The starting design is a nanobody (VHH) of 122 residues, modelled against a SpoIIAA-like protein from Hymenobacteraceae. All structures and outcomes here are computed predictions, and real binding may differ.

Target sequence: MSGQLLYSEWVRKPARAEYREAATIVAELLRGKDIAFWIQDTGKLGRVSEEELEFVIAELLPVAAASSLTRLARISTDETNMEKFRRLAGEAKAELNDSIQVRQFRTYREAVEWIEQRL

Starting design: QVQLQESGGGSVQAGGSLKLSCAASGRIFSNDGMGWFRQAPGQDREFVATISSGGSTYYADSVKGRFTISRDNAKNTGYLQMNSLKPEDTAVYYCAAIDNYFNKYFKIYYYWGQGTQVTVSS

The predicted pose of the binder on its target:
């Protein structure tokens, strides 16, 4: 399979510091590995504040834009988190003018189907 | 660069057994955790089992007691022993490895195999 797939998921709702630490871990992987696709399962993330989401987006998006990443599929069943992410990520992407495709899905199957499309 | 290749899939009757292997090429298997996932047609990809670099295991409830994950670091190979197979275990099985940065609250899988088909007939 061309390009590497990164899959991430929460085992439980993280503490604030844990949420931020996970962003650091992913940033290091994006810098050091040839990752084209990322499926981010946020099913157990729980409700997050705009402040924490903005922090994580600010930490990750510049790194991702400079990496091999082309598609991010975010799995979420929390409509409030989905709306916050869409708005904040959209604002940050407009500022960076990057080409990463970002979509949100309610199920893993939908995310995988989109990620595995060859066009 | 690590590559993973699954093998050992096939067709068996319900109640049968299969042992899947996941051979790693490259250097990092002994310091990484690994896991098995599966995906049936029209279904979400499902976590099956994981084993840490230190040997700790964790299983999905649907397979606990029937499946055993193990690893042989000298051979850079992980295994999934599947016993008492049921038709609902029919799926493509994928192995995955994670970088050393894995932690208890956030699972991350970077290296993936291409999958091996398991078919269980009633």
């Amino acid at each position: 399979m061309s390009g590497q797939l990164l899959y991430s998921e929460w085992v439980r709702k993280p503490a604030r510091a844990e949420y931020r630490e996970a962003a650091t871990i992913v940033a290091e992987l994006l810098r050091g590995k040839d990752i084209a696709f990322w499926i981010q399962d946020t099913g157990k993330l729980g409700r997050v504040s705009e402040e924490e989401l903005e922090f994580v987006i600010a930490e990750l998006l510049p790194v991702a834009a400079a990496s091999s990443l082309t598609r991010l599929a975010r799995i979420s069943t929390d409509e409030t988190n989905m709306e916050k992410f869409r708005r904040l990520a959209g604002e940050a992407k407009a500022e960076l003018n990057d080409s990463i495709q970002v979509r949100q899905f309610r199920t893993y199957r939908e995310a995988v189907e989109w990620i595995e499309q060859r066009l | 660069q690590v590559q993973l290749q699954e093998s050992g899939g096939g067709s068996v009757q319900a109640g049968g057994s299969l042992k899947l292997s996941c051979a790693a090429s490259g250097r990092i298997f002994s310091n990484d955790g690994m896991g098995w996932f599966r995906q049936a047609p029209g279904q979400d990809r499902e976590f099956v089992a994981t084993i840490s670099s230190g040997g700790s295991t964790y299983y999905a409830d649907s397979v606990k007691g029937r499946f055993t994950i193990s690893r042989d670091n000298a051979k850079n190979t992980g295994y999934l022993q599947m016993n008492s197979l049921k038709p609902e275990d029919t799926a493509v099985y994928y192995c995955a490895a994670i970088d050393n940065y894995f932690n208890k609250y956030f699972k991350i899988y970077y290296y993936w195999g291409q999958g091996t088909q398991v078919t269980v007939s009633s």

Numbering is sequential along each chain, with no antibody scheme. The nanobody lays CDR3 along a target strand, the backbones of its Tyr105, Lys107 and Tyr109 hydrogen-bonding to those of target Val11, Glu9 and Tyr7. Binder Tyr101, Tyr105, Phe106 and Ile108 rest against the target helix that carries Glu18 through Leu29. In the framework, Asp44 and Arg45 form salt bridges with target Arg109 and Glu116. Each step mutates the running best, beginning with this design.

## Step 1: K104P+F106S

K104P+F106S is level with the starting design by the score and is not kept. Binder Lys104 grazes target Val11, while binder Phe106 lies against target Ser8, Glu9, Trp10, Ala22 and Val26. The variant cannot be placed reliably, so contacts do not explain the tie.

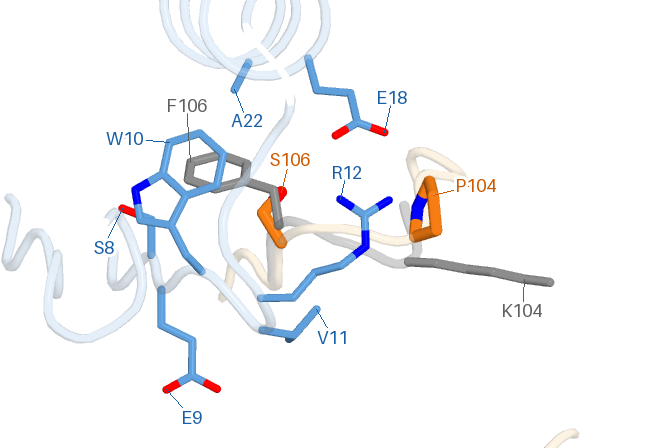
F106S and K104P near target Trp10, Val11 and Ala22, with old side chains in gray, new ones in orange and target residues in blue. The close-ups each come from a single predicted structure, whose polar contacts are dashed; some don't hold up in repeat predictions, and the text doesn't count them.

## Step 2: Y101I+N103D+Y105G

With Y101I+N103D+Y105G the score is essentially unchanged, and the starting design stays. Gly105 gives up the tyrosine's contacts with target Trp10, Arg12, Glu18 and Glu21, and Ile101 only brushes target Ile25. The backbone bond to target Val11 survives, however, and binder Lys104 gains a backbone hydrogen bond to target Arg12, which may compensate.

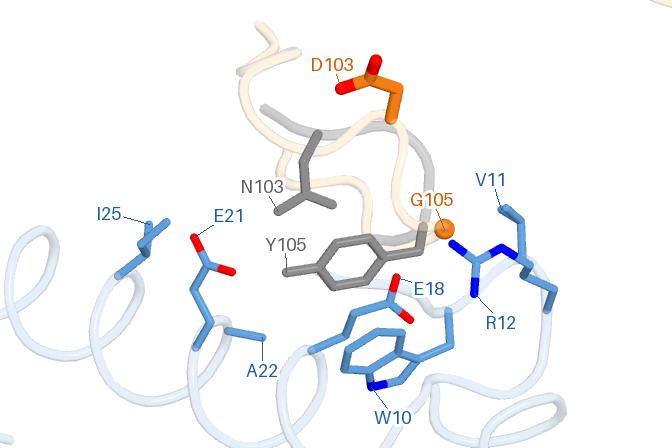
Y105G and N103D beside target Trp10, Arg12 and Glu21.

## Step 3: Y109S

Y109S is superior by the score and becomes the running best. Serine keeps the backbone bond to target Tyr7 but no longer packs against it. Elsewhere, binder Tyr101 gains a hydrogen bond to target Glu21, and binder Tyr111 settles onto target Lys33. Removing the bulky ring may let the loop seat better.

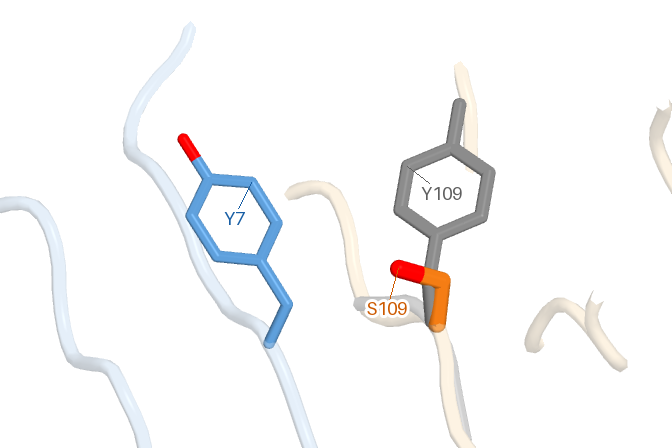
Y109S next to target Tyr7.

## Step 4: K107R

K107R proves superior by the score and is carried forward. Arginine retains lysine's backbone bond to target Glu9 and its packing against target Glu9 and Val11, and adds a salt bridge to that glutamate. This charge pairing probably outweighs the loss of a backbone bond between binder Trp112 and target Gly3.

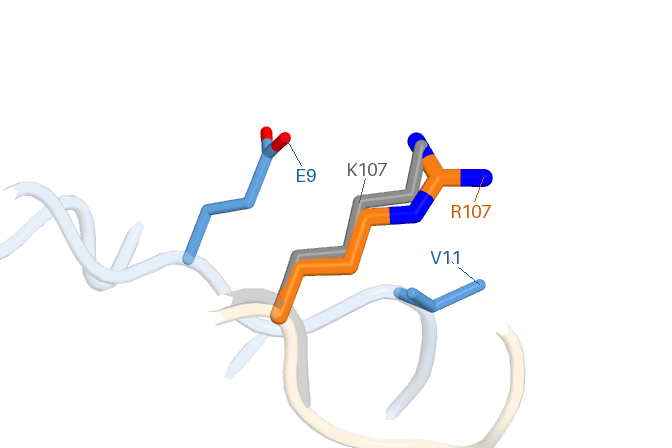
K107R with target Glu9 and Val11.

## Step 5: Y101R+R107P+Y111W

By the score, Y101R+R107P+Y111W is far inferior and is discarded. In the running best, these positions contact target Ile25, the strand at Glu9 and the loop at Lys33, respectively. The variant has no dependable pose. Proline lacks the amide hydrogen used in strand pairing, making R107P a plausible but unproven cause.

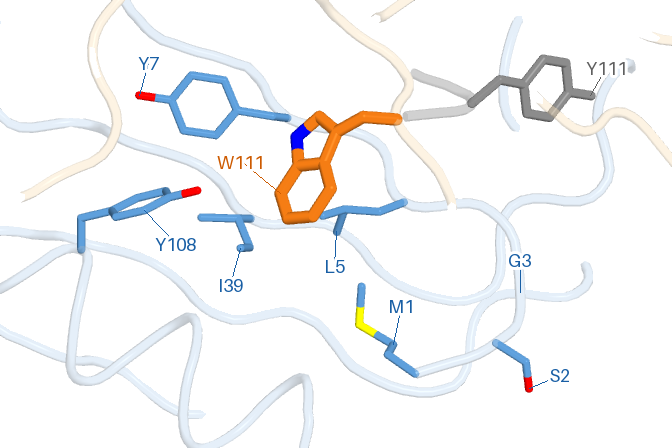
Y111W amid target Ser2, Leu5, Tyr7 and Tyr108.

## Step 6: S109A+Y111E

S109A+Y111E is far inferior to the running best by the score. Ala109 preserves the backbone bond to target Tyr7. Glu111, though, loses the tyrosine's packing against target Lys33 and Ile35 and its hydrogen bond to the target Asp34 backbone. Binder Asp32 also loses its salt bridge with target Lys33. The contacts point to position 111, although neither mutation is tested alone.

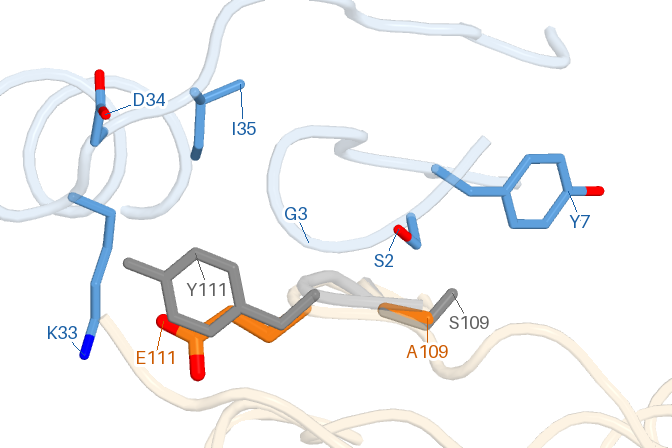
Y111E and S109A with target Tyr7, Lys33, Asp34 and Ile35.

## Step 7: Y105F

The score rates Y105F on a par with the running best, so tyrosine stays. Phenylalanine trades the hydrogen bond to target Glu21 for packing, and still contacts target Trp10, Val11 and Glu18. The hydroxyl appears dispensable.

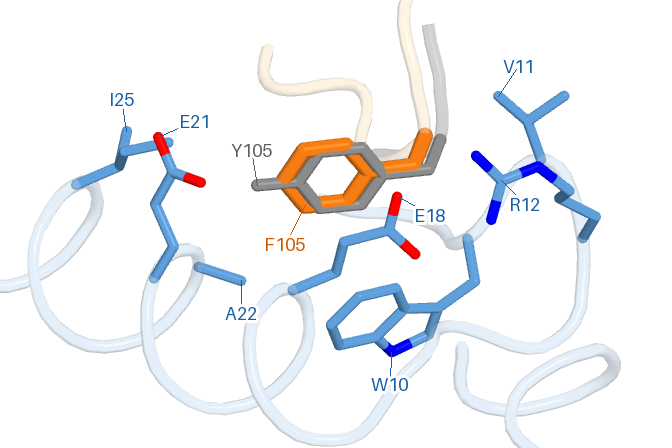
Y105F among target Trp10, Glu18 and Glu21.

## Step 8: F106V+S109K

F106V+S109K comes out far inferior by the score and is dropped. It shrinks a binder ring that spans the target's strand and helix, and puts a long, charged side chain opposite target Tyr7. Without a trustworthy pose, the cause remains unclear.

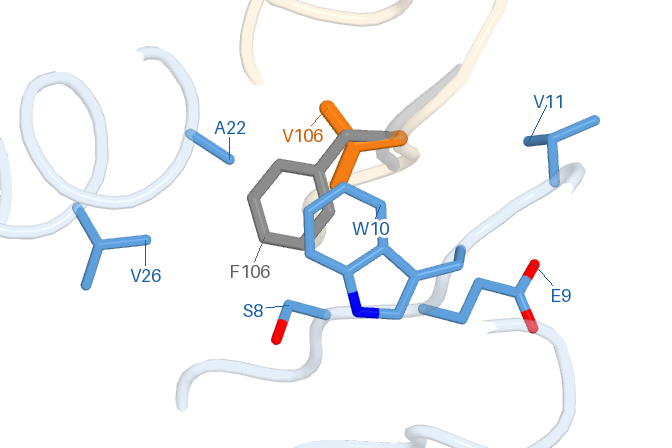
F106V near target Trp10, Ala22 and Val26.

## Step 9: K104G

K104G is inferior by the score, leaving the running best in place. Both residues touch the target only lightly, yet binder Arg107 loses its packing against target Val11, and binder Tyr110 comes off target Leu6 and Leu29. Glycine's flexibility may unsettle the loop beyond the mutated site.

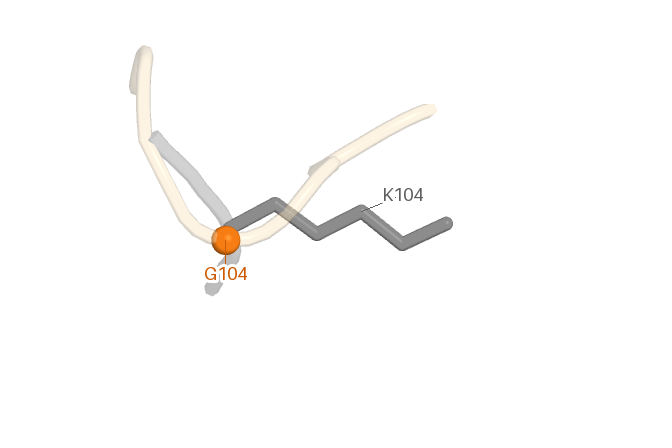
K104G, with no target residue close enough to be drawn.

## Step 10: K104R+Y105F+F106L

K104R+Y105F+F106L is superior by the score, and all three mutations are kept. Arg104 forms a salt bridge with target Glu21, Phe105 reaches target Ala22, and Leu106 covers a smaller patch, just target Trp10 and Ala22. Since Y105F alone is neutral, the gain probably involves the other mutations or the combination.

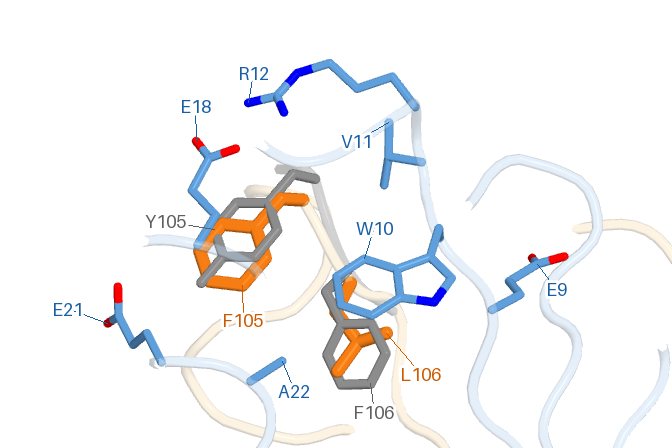
Y105F and F106L beside target Trp10, Glu21 and Ala22.

## Step 11: N31S+L106T

The score finds N31S+L106T superior, making it the running best. Binder position 31, in CDR1, has no stable contact before or after. Thr106 packs only against target Trp10, while binder Ile108 gains target Ser8. Binder Arg104 loses its salt bridge, and binder Phe105 leaves target Trp10, so the contacts do not readily explain the gain.

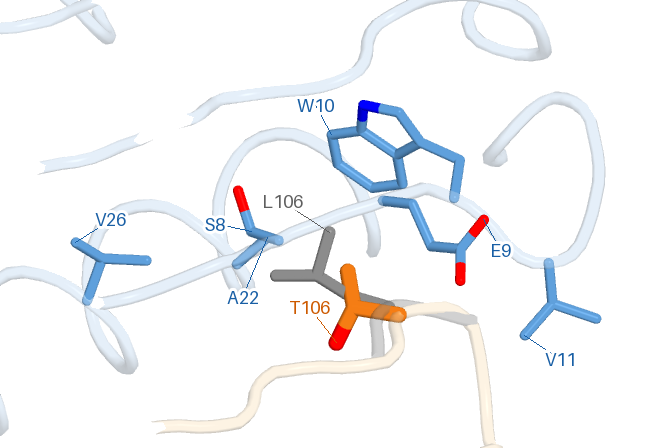
L106T near target Ser8, Trp10 and Ala22.

## Step 12: T106V+R107K+S109V

T106V+R107K+S109V is far inferior by the score and is set aside. Val106 still meets target Trp10, but Lys107 lacks the salt bridge to target Glu9, and Val109 brings back packing against target Tyr7. Binder Asp32 also parts from target Lys33. Undoing the chemistry of steps 3 and 4 may explain the drop.

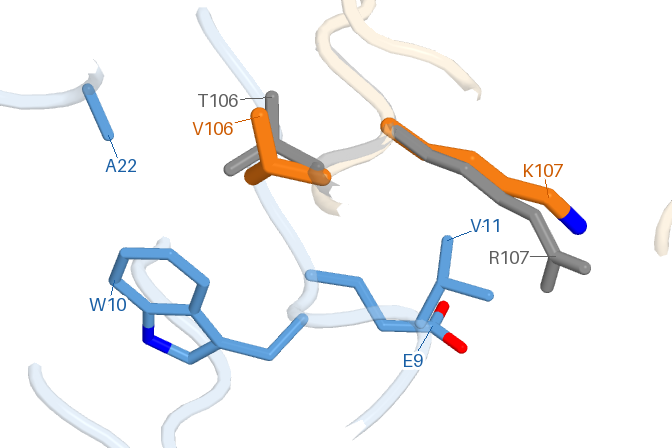
R107K and T106V with target Glu9, Trp10 and Val11.

## Step 13: D99F+N103V+Y111Q

Judged by the score, D99F+N103V+Y111Q is far inferior, and the running best stands. Binder Asp99 and Asn103 only skim the target, whereas binder Tyr111 engages target Lys33 and Asp34. Losing that tyrosine may matter most, but the variant's placement is too uncertain to tell.

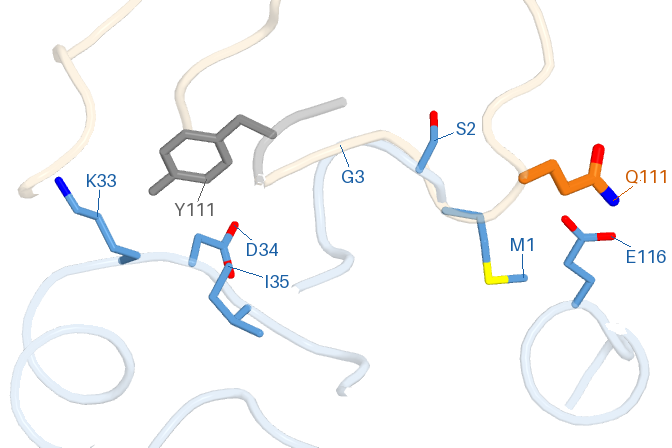
Y111Q, laid onto the earlier design's pose, near target Lys33, Asp34 and Ile35.

## Step 14: D99N+Y110V+Y111L

D99N+Y110V+Y111L yields a design far inferior by the score, which is not kept. Along with binder Tyr111, it removes the neighbouring Tyr110 ring, which covers target Leu6, Leu29 and Lys33. Smaller aliphatic side chains may fail to fill this space, though no reliable pose confirms it.

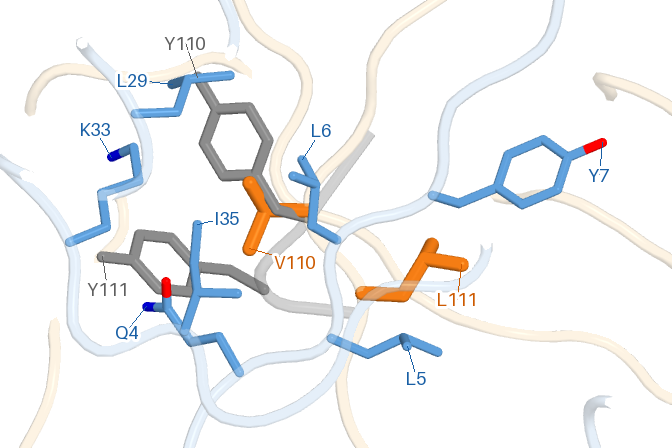
Y110V and Y111L beside target Leu6, Leu29 and Lys33.

## Step 15: R104P+F105I+T106P

R104P+F105I+T106P is far inferior to the running best by the score. Ile105 finds packing around target Trp10, Arg12 and Pro14 but lacks the backbone bond to target Val11. Binder Asp32, Ile108 and Tyr110 lose contacts too. Two prolines so close together may bend the loop away from its strand pairing.

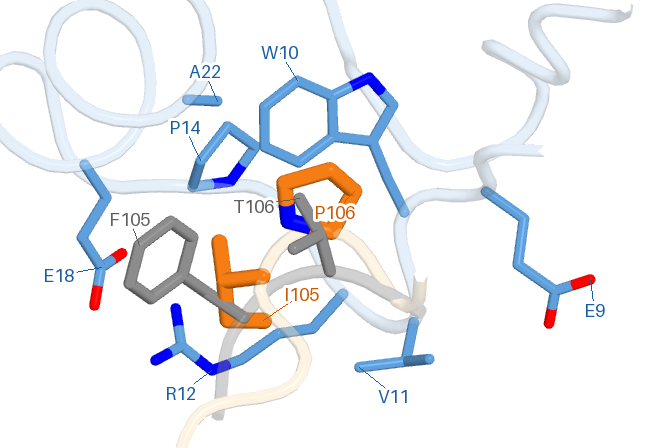
F105I and T106P among target Trp10, Val11, Arg12 and Pro14.

## The resulting design

The overall best carries N31S+K104R+Y105F+F106T+K107R+Y109S. It is far superior to the starting design by the score, and its interface is predicted with confidence.

Final design: QVQLQESGGGSVQAGGSLKLSCAASGRIFSSDGMGWFRQAPGQDREFVATISSGGSTYYADSVKGRFTISRDNAKNTGYLQMNSLKPEDTAVYYCAAIDNYFNRFTRISYYWGQGTQVTVSS

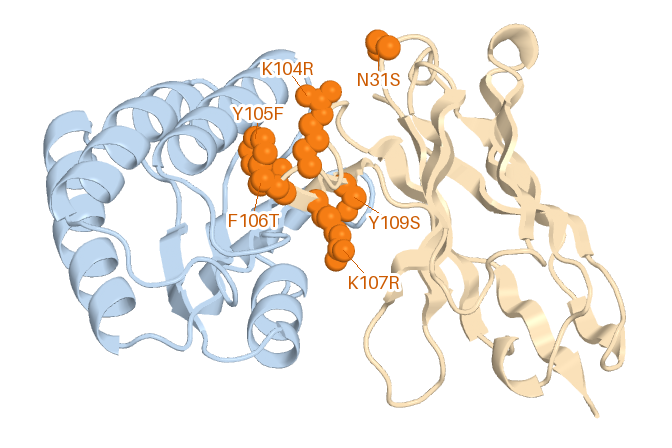
The whole final complex, with the target in pale blue, the binder in pale orange and side chains that differ from the start as orange spheres.

## What this target wants

The predictions favor a CDR3 that pairs with the target strand, through backbone bonds from binder positions 105, 107 and 109 to target Val11, Glu9 and Tyr7. Single mutations support arginine at 107, which pairs with target Glu9, and a small serine in place of tyrosine at 109.

Binder position 105 suits an aromatic ring against the helix, though a glycine variant ties, and 106 can be as small as threonine. Binder Tyr101, Ile108 and Tyr110 cover the hydrophobic target residues Ile25, Leu6 and Leu29, while binder Asp32 and Tyr111 offer target Lys33 a negative charge and a ring.

The predictions disfavor glycine at binder position 104. They also argue against proline at 106 or 107, and against replacing Ser109, Tyr110 or especially Tyr111, although those warnings rest on combined mutations.